The target is the ATP-dependent (S)-NAD(P)H-hydrate dehydratase of Anopheles cruzii.

Target sequence: MSSENKSPLLERARNIVPHLETDRHKGQAGRIGIVGGSLEYTGAPYFAAISALKVGADLVHVFCPQAAAQVIKSYSPELIVHPLLDSNNAIMQIEPWLERLHVLVIGPGLGRDRLILQTVAELIRICR

Starting minibinder sequence: SKIEEAIEAFEKAVERAEENFENYEDKIDPKTIKDRAVLIALLAEAIALEELFAKFEKIADGGDDDDSEEELEKIFEEFENFDFLIIPL

Predicted complex (target, then binder):
Amino acid sequence: MSSENKSPLLERARNIVPHLETDRHKGQAGRIGIVGGSLEYTGAPYFAAISALKVGADLVHVFCPQAAAQVIKSYSPELIVHPLLDSNNAIMQIEPWLERLHVLVIGPGLGRDRLILQTVAELIRICR
Amino acid sequence: SKIEEAIEAFEKAVERAEENFENYEDKIDPKTIKDRAVLIALLAEAIALEELFAKFEKIADGGDDDDSEEELEKIFEEFENFDFLIIPL
């Protein structure tokens, strides 16, 4: 694949940009939660989060393991980073935040840690 | 090659991202806050994948030293792990 080819995905994204450029007020564009990150993979959750801010999200929260939190926060202080995915009471601590959010994005950089994946599976069940 | 493996992983990541667009793009009323948040998530996915691909391109153009091979392996894994599940709340 050459760097000069245009991606069909970018063309689809471009088609939805005009819908987001209408009048906006704080709290009117959405509050986004990203569930992701691992010791090895901190870039993907950061790219997801900062891209959401760039296109107009009001607030972006990142729910990640403790090992990823400081790195992700160091990429951008604009992100609200919660090092809760591997905490003892993860679901109880995360669930109240979900009431403030409009969409949850799960997956970026999650890795394969069994306990973290179990917590994520429970979050998915709760959010359905 | 590692470059070819990364390209294949990128193409699979693009396919997964396109499925998210197909699931939502015709079901969205952008005047509601909740549906605008879904549109933002879809757009953020596309932009994030584009940024990750741009990083890959710089690594692929930057040469063949030991750091470049480690970076290629890392970027391949980032493409493999690029899979957004979008859940409206």

All structures and binding outcomes described here were computed, and none was measured.

The first trial, K34L/L89N, gave a far poorer predicted binder. The binder's C-terminal L89 had nestled among target L98, L101, V103, L104 and C127 and formed a backbone hydrogen bond with H102, whereas K34 had only grazed H102. The variant could not be placed reliably on the target. Losing a hydrophobic anchor was the likelier cause, although the swaps were not tested separately.

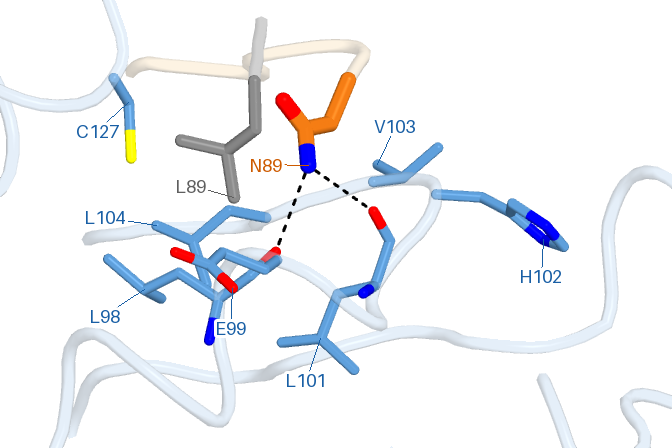
L89N near target L98, L101, V103, L104 and C127, with the old side chain in gray, the new one in orange and target residues in blue. The close-ups each come from a single predicted structure, whose polar contacts are dashed; the text follows the consensus of the predictions, so the two can differ.

I47Q, in the binder's second helix, left predicted affinity about the same. Glutamine kept isoleucine's contact with target S51 and also reached V55, suggesting that the site tolerated a polar side chain. The starting design was retained.

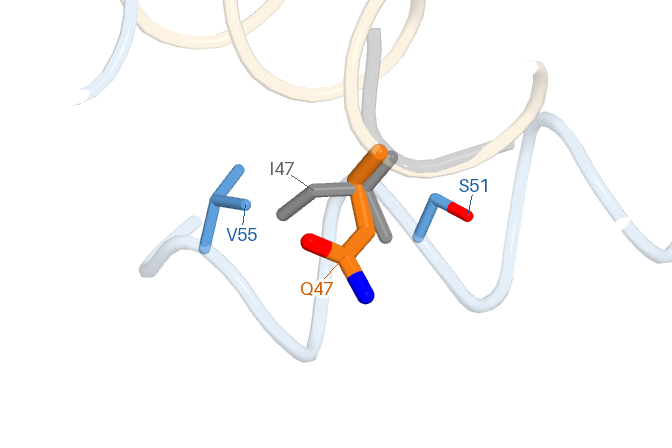
I47Q beside target S51 and V55.

With R36D/I40Y, in the same helix, the modelled interaction got weaker. R36 had hydrogen-bonded to the backbone of target H19 and L20, while aspartate made no lasting contact. Y40 kept L20, V55 and A57 and touched G56, but lost isoleucine's contacts with target A29, I32 and A52. The ring may have been too bulky, though either swap could have been responsible.

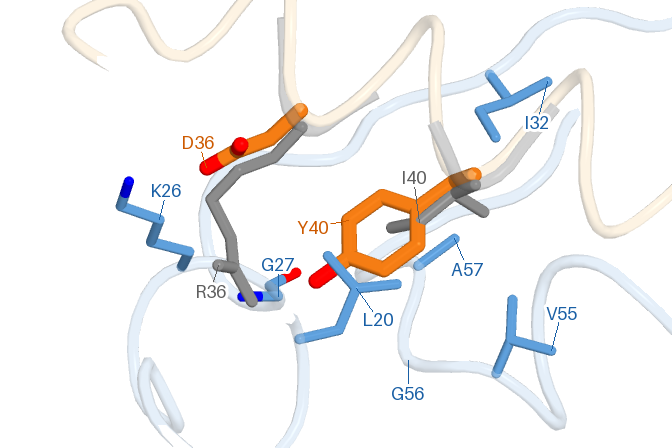
R36D/I40Y with target L20, I32, V55, G56 and A57.

I40T was predicted to bind more tightly and became the best design so far. Threonine stayed against target I32, A52, V55 and A57, gave up L20, and gained a hydrogen bond to the backbone of A29. A small branched side chain with a hydroxyl seemed to suit a hydrophobic site bordered by polar backbone. Elsewhere, binder E51 gained a salt bridge with target K54.

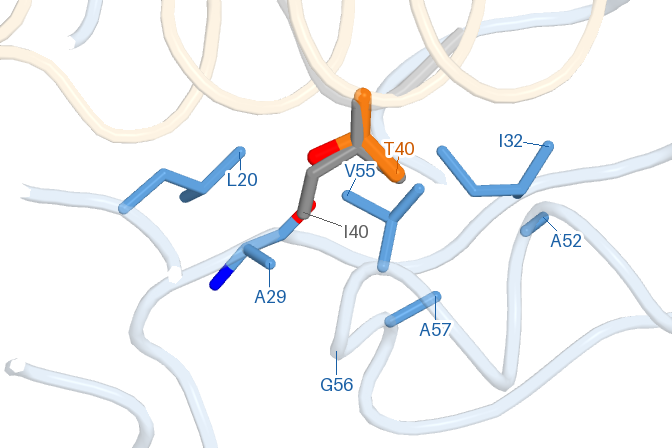
I40T among target L20, A29, I32, A52, V55 and A57.

Adding E50I to the T40 design made no appreciable difference to predicted affinity, and it was not kept. Isoleucine preserved this second-helix position's contact with target L10 and added R14, while binder E25 lost its salt bridge with target R12. These changes may have offset each other.

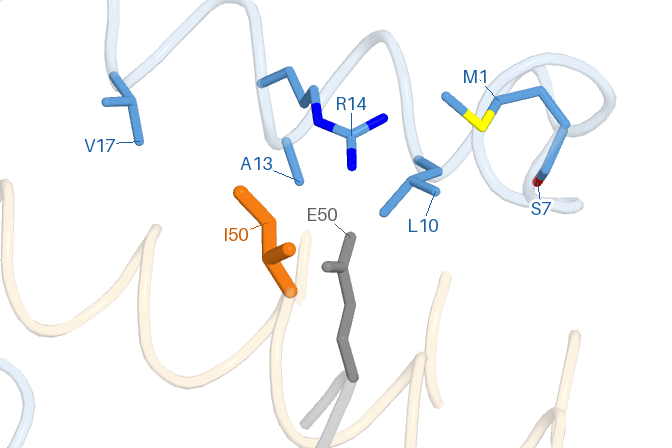
E50I near target L10 and R14.

Predicted affinity was far lower with I86R, in the binder's strand. Both side chains only brushed target V103, L104 and V105, so direct contacts did not explain the drop. Further away, binder N81 lost its contact with target Y41 and its backbone hydrogen bond with G109. Arginine may have unsettled the strand and the segment preceding it.

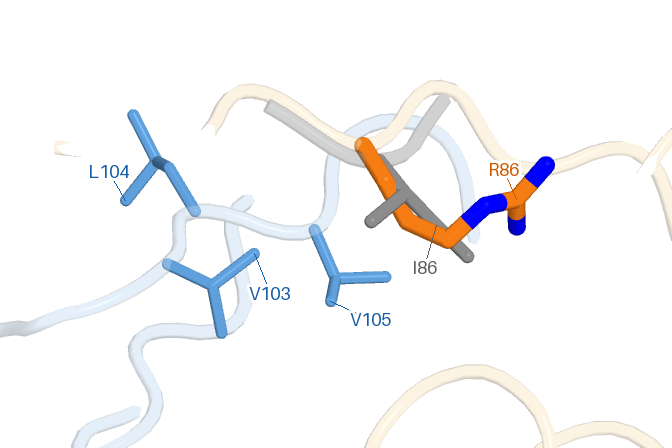
I86R alongside target V103, L104 and V105.

E22D, in the first helix, was expected neither to help nor to hurt, and was set aside. Aspartate formed a salt bridge with target R12, which glutamate had only skimmed in the T40 design. That charge pair evidently added little.

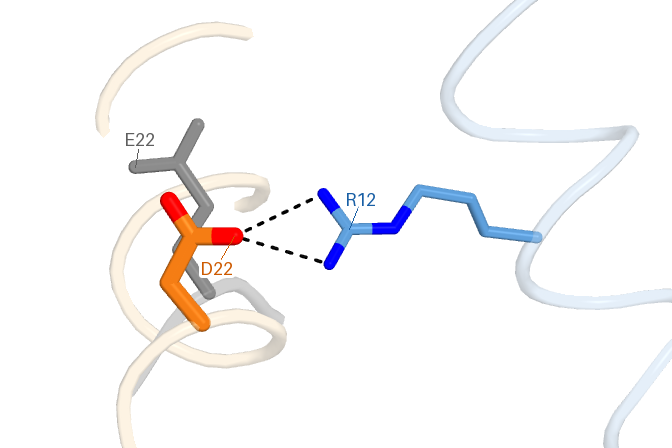
E22D opposite target R12.

A44E/L49F was predicted to bind much more weakly. In the second helix, A44 had sat against target S51 and A52, and glutamate extended to target A48. F49 leaned on target P8 and L9, where leucine had made little contact. Meanwhile, the binder lost its A48 backbone hydrogen bond to target S51 and its E51 salt bridge with K54. A charge forced into an alanine-sized space could have displaced the helix, but the phenylalanine could not be excluded.

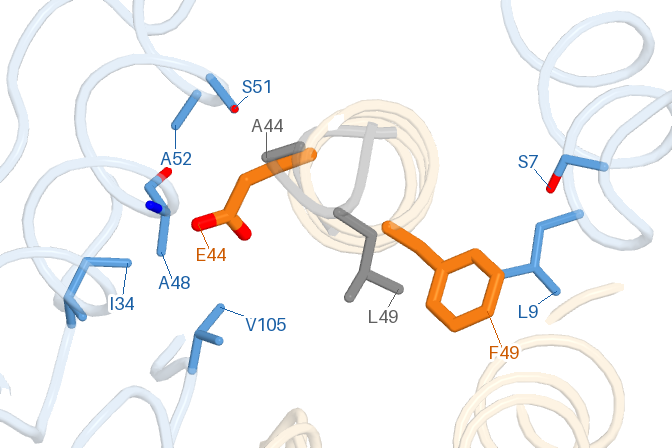
A44E/L49F with target L9, A48, S51 and A52.

The modelled interaction was essentially unchanged by E22Q/E77R, which was not adopted. Q22 remained at the fringe of target R12. In the third helix, R77 still lay against target Y41 but lacked glutamate's hydrogen bond to it, suggesting that this bond was dispensable.

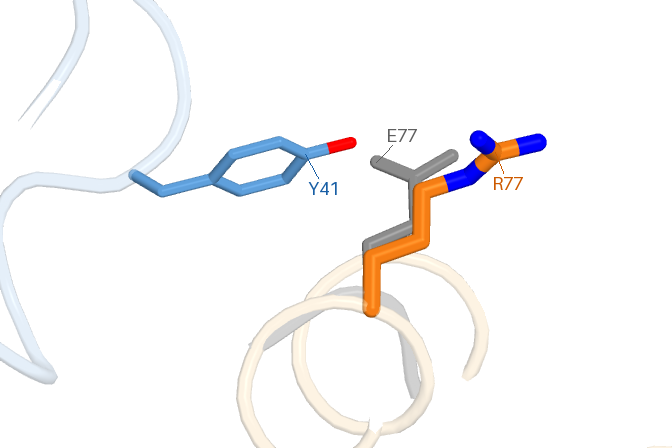
E77R beside target Y41.

E18R/F21Y, in the first helix, gave a comparable predicted binder and was not carried forward. F21 had rested against target L9, R12, A13 and I16, whereas tyrosine held no consistent contact. Position 18 traded glancing contacts with target L9 and R12 for equally light ones with I16 and L20. The pose shifted, bringing binder V14 onto target I16, so the helix apparently had more than one workable placement.

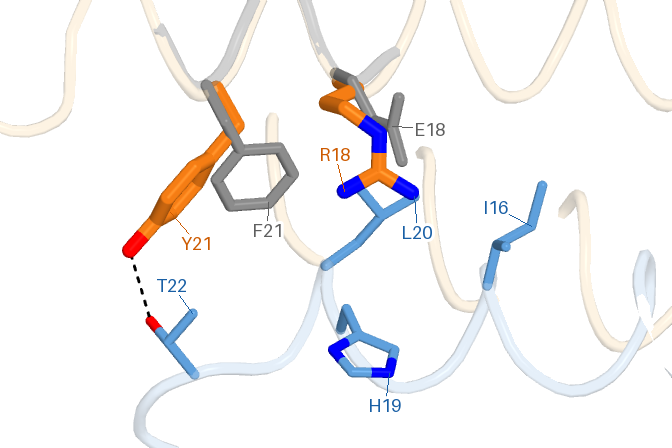
E18R/F21Y near target I16, H19 and L20, with the old binder overlaid on the new pose.

P88F was expected to hurt binding severely. At the end of the binder's strand, proline and phenylalanine both had only marginal contact with target H102 and C127, which left the result unexplained. Proline's rigid backbone may have helped position the neighboring I87 and L89.

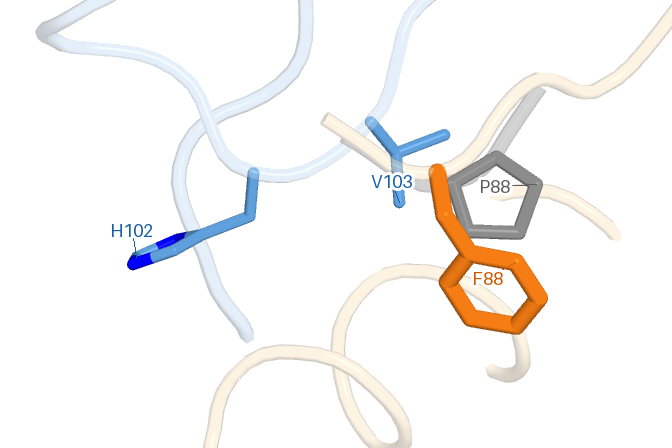
P88F next to target H102 and V103.

E78K, in the third helix, lowered predicted affinity. Glutamate had hydrogen-bonded to the backbone of target G43 and A44, near the start of a helix, where free amide groups typically favor a negative charge. Lysine could not accept such bonds and found no stable contact.

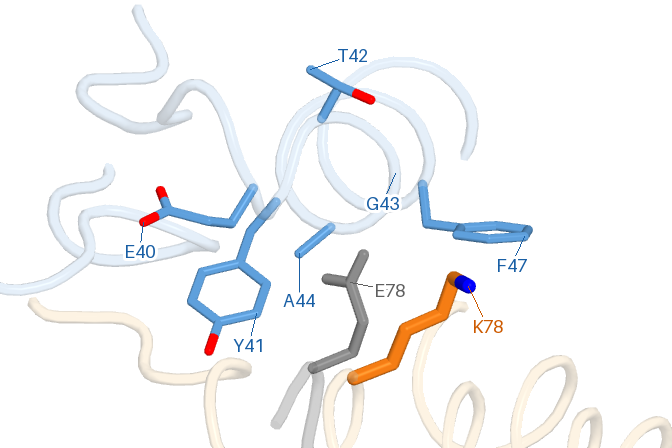
E78K near target Y41, T42, G43 and A44.

With F53Y, in the second helix, predicted affinity held level, and the swap was dropped. Phenylalanine had scarcely reached target M1, and tyrosine added only a faint contact with S2, leaving its hydroxyl little to contribute.

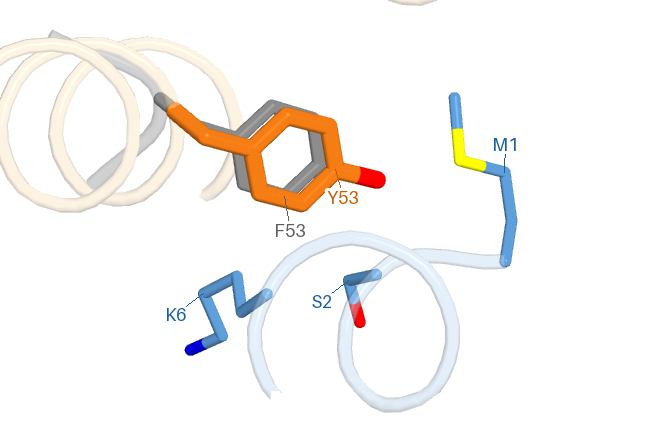
F53Y near target M1 and S2.

E51Q/E77K was predicted to bind about as tightly as the best design so far, which stayed in place. Q51 kept its contact with target F47 and exchanged the K54 salt bridge for a hydrogen bond to S51, perhaps an even trade. K77, like R77 earlier, lay against target Y41 without a hydrogen bond.

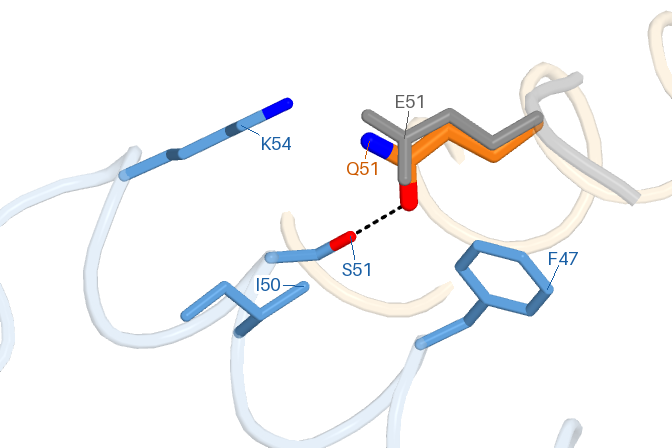
E51Q among target F47, I50, S51 and K54.

E78R made a poorer predicted binder. Like lysine, arginine lost the hydrogen bonds to target G43 and A44 and established nothing in their place. Together, the two trials suggested that this site needed a hydrogen-bond acceptor and disfavored positive charge.

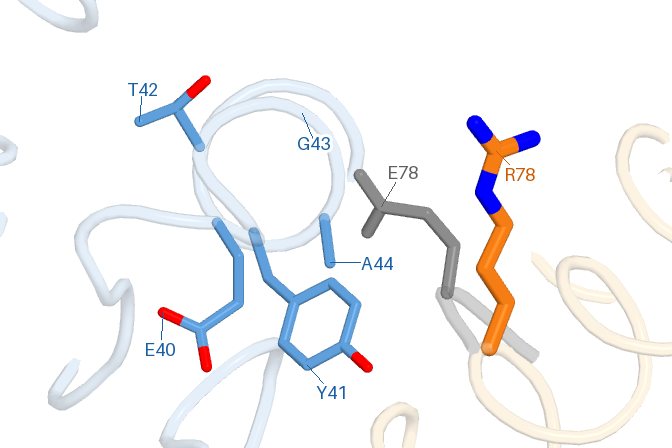
E78R near target Y41, T42, G43 and A44.

P30L/L43Q strengthened the modelled interaction and was kept. Loop position 30 had no persistent target contact before or after. In the second helix, L43 had touched target A13 and V55; glutamine kept V55, reached V17 and hydrogen-bonded to R24. The first helix also rearranged its contacts: binder F10 and E11 met target L9, and E11 paired with R12, while binder A17 and F21 left L9. The R24 bond was a plausible source of the gain, but removing proline could also have altered the loop, and neither swap was isolated.

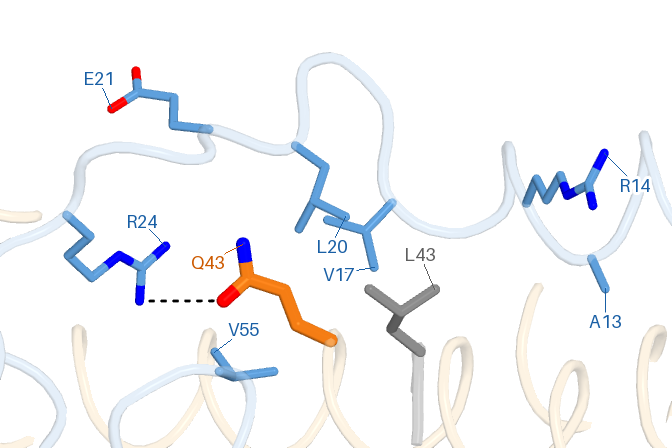
L43Q among target A13, V17, R24 and V55.

The best design overall carried P30L/I40T/L43Q. It had a confidently modelled interface and higher predicted affinity than the starting design.

Final sequence: SKIEEAIEAFEKAVERAEENFENYEDKIDLKTIKDRAVLTALQAEAIALEELFAKFEKIADGGDDDDSEEELEKIFEEFENFDFLIIPL

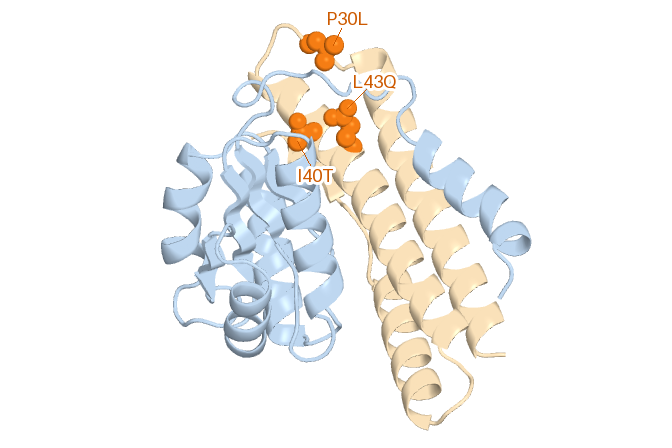
The final complex, with the target in pale blue, the binder in pale orange and the changed side chains as orange spheres.

The predictions favored a binder that paired a strand with the target's H102–I106 backbone and covered the surrounding hydrophobic surface. Binder F84 met target A48, V105 and P108, while L85, I87 and L89 covered I124, C127 and L98. Those contacts argued for hydrophobic side chains, although only position 89 was varied, and never alone. I86 and P88 were best retained despite their slight contacts.

In the second helix, the predictions favored a compact threonine at 40 to bond with the target's A29 backbone, and glutamine at 43, tested alongside L30, to reach R24. Keeping alanine at 44 and arginine at 36 was the safer choice, on evidence from paired swaps. Position 78 was best served by glutamate facing the target's G43–A44 backbone. Binder positions 18, 21, 22, 47, 50, 51, 53 and 77 tolerated the swaps tried without a predicted gain. The changes to avoid were a positive charge at 78, arginine at 86 and phenylalanine at 88 and, less certainly, a bulky ring at 40, a charge at 44 or a polar residue at 89.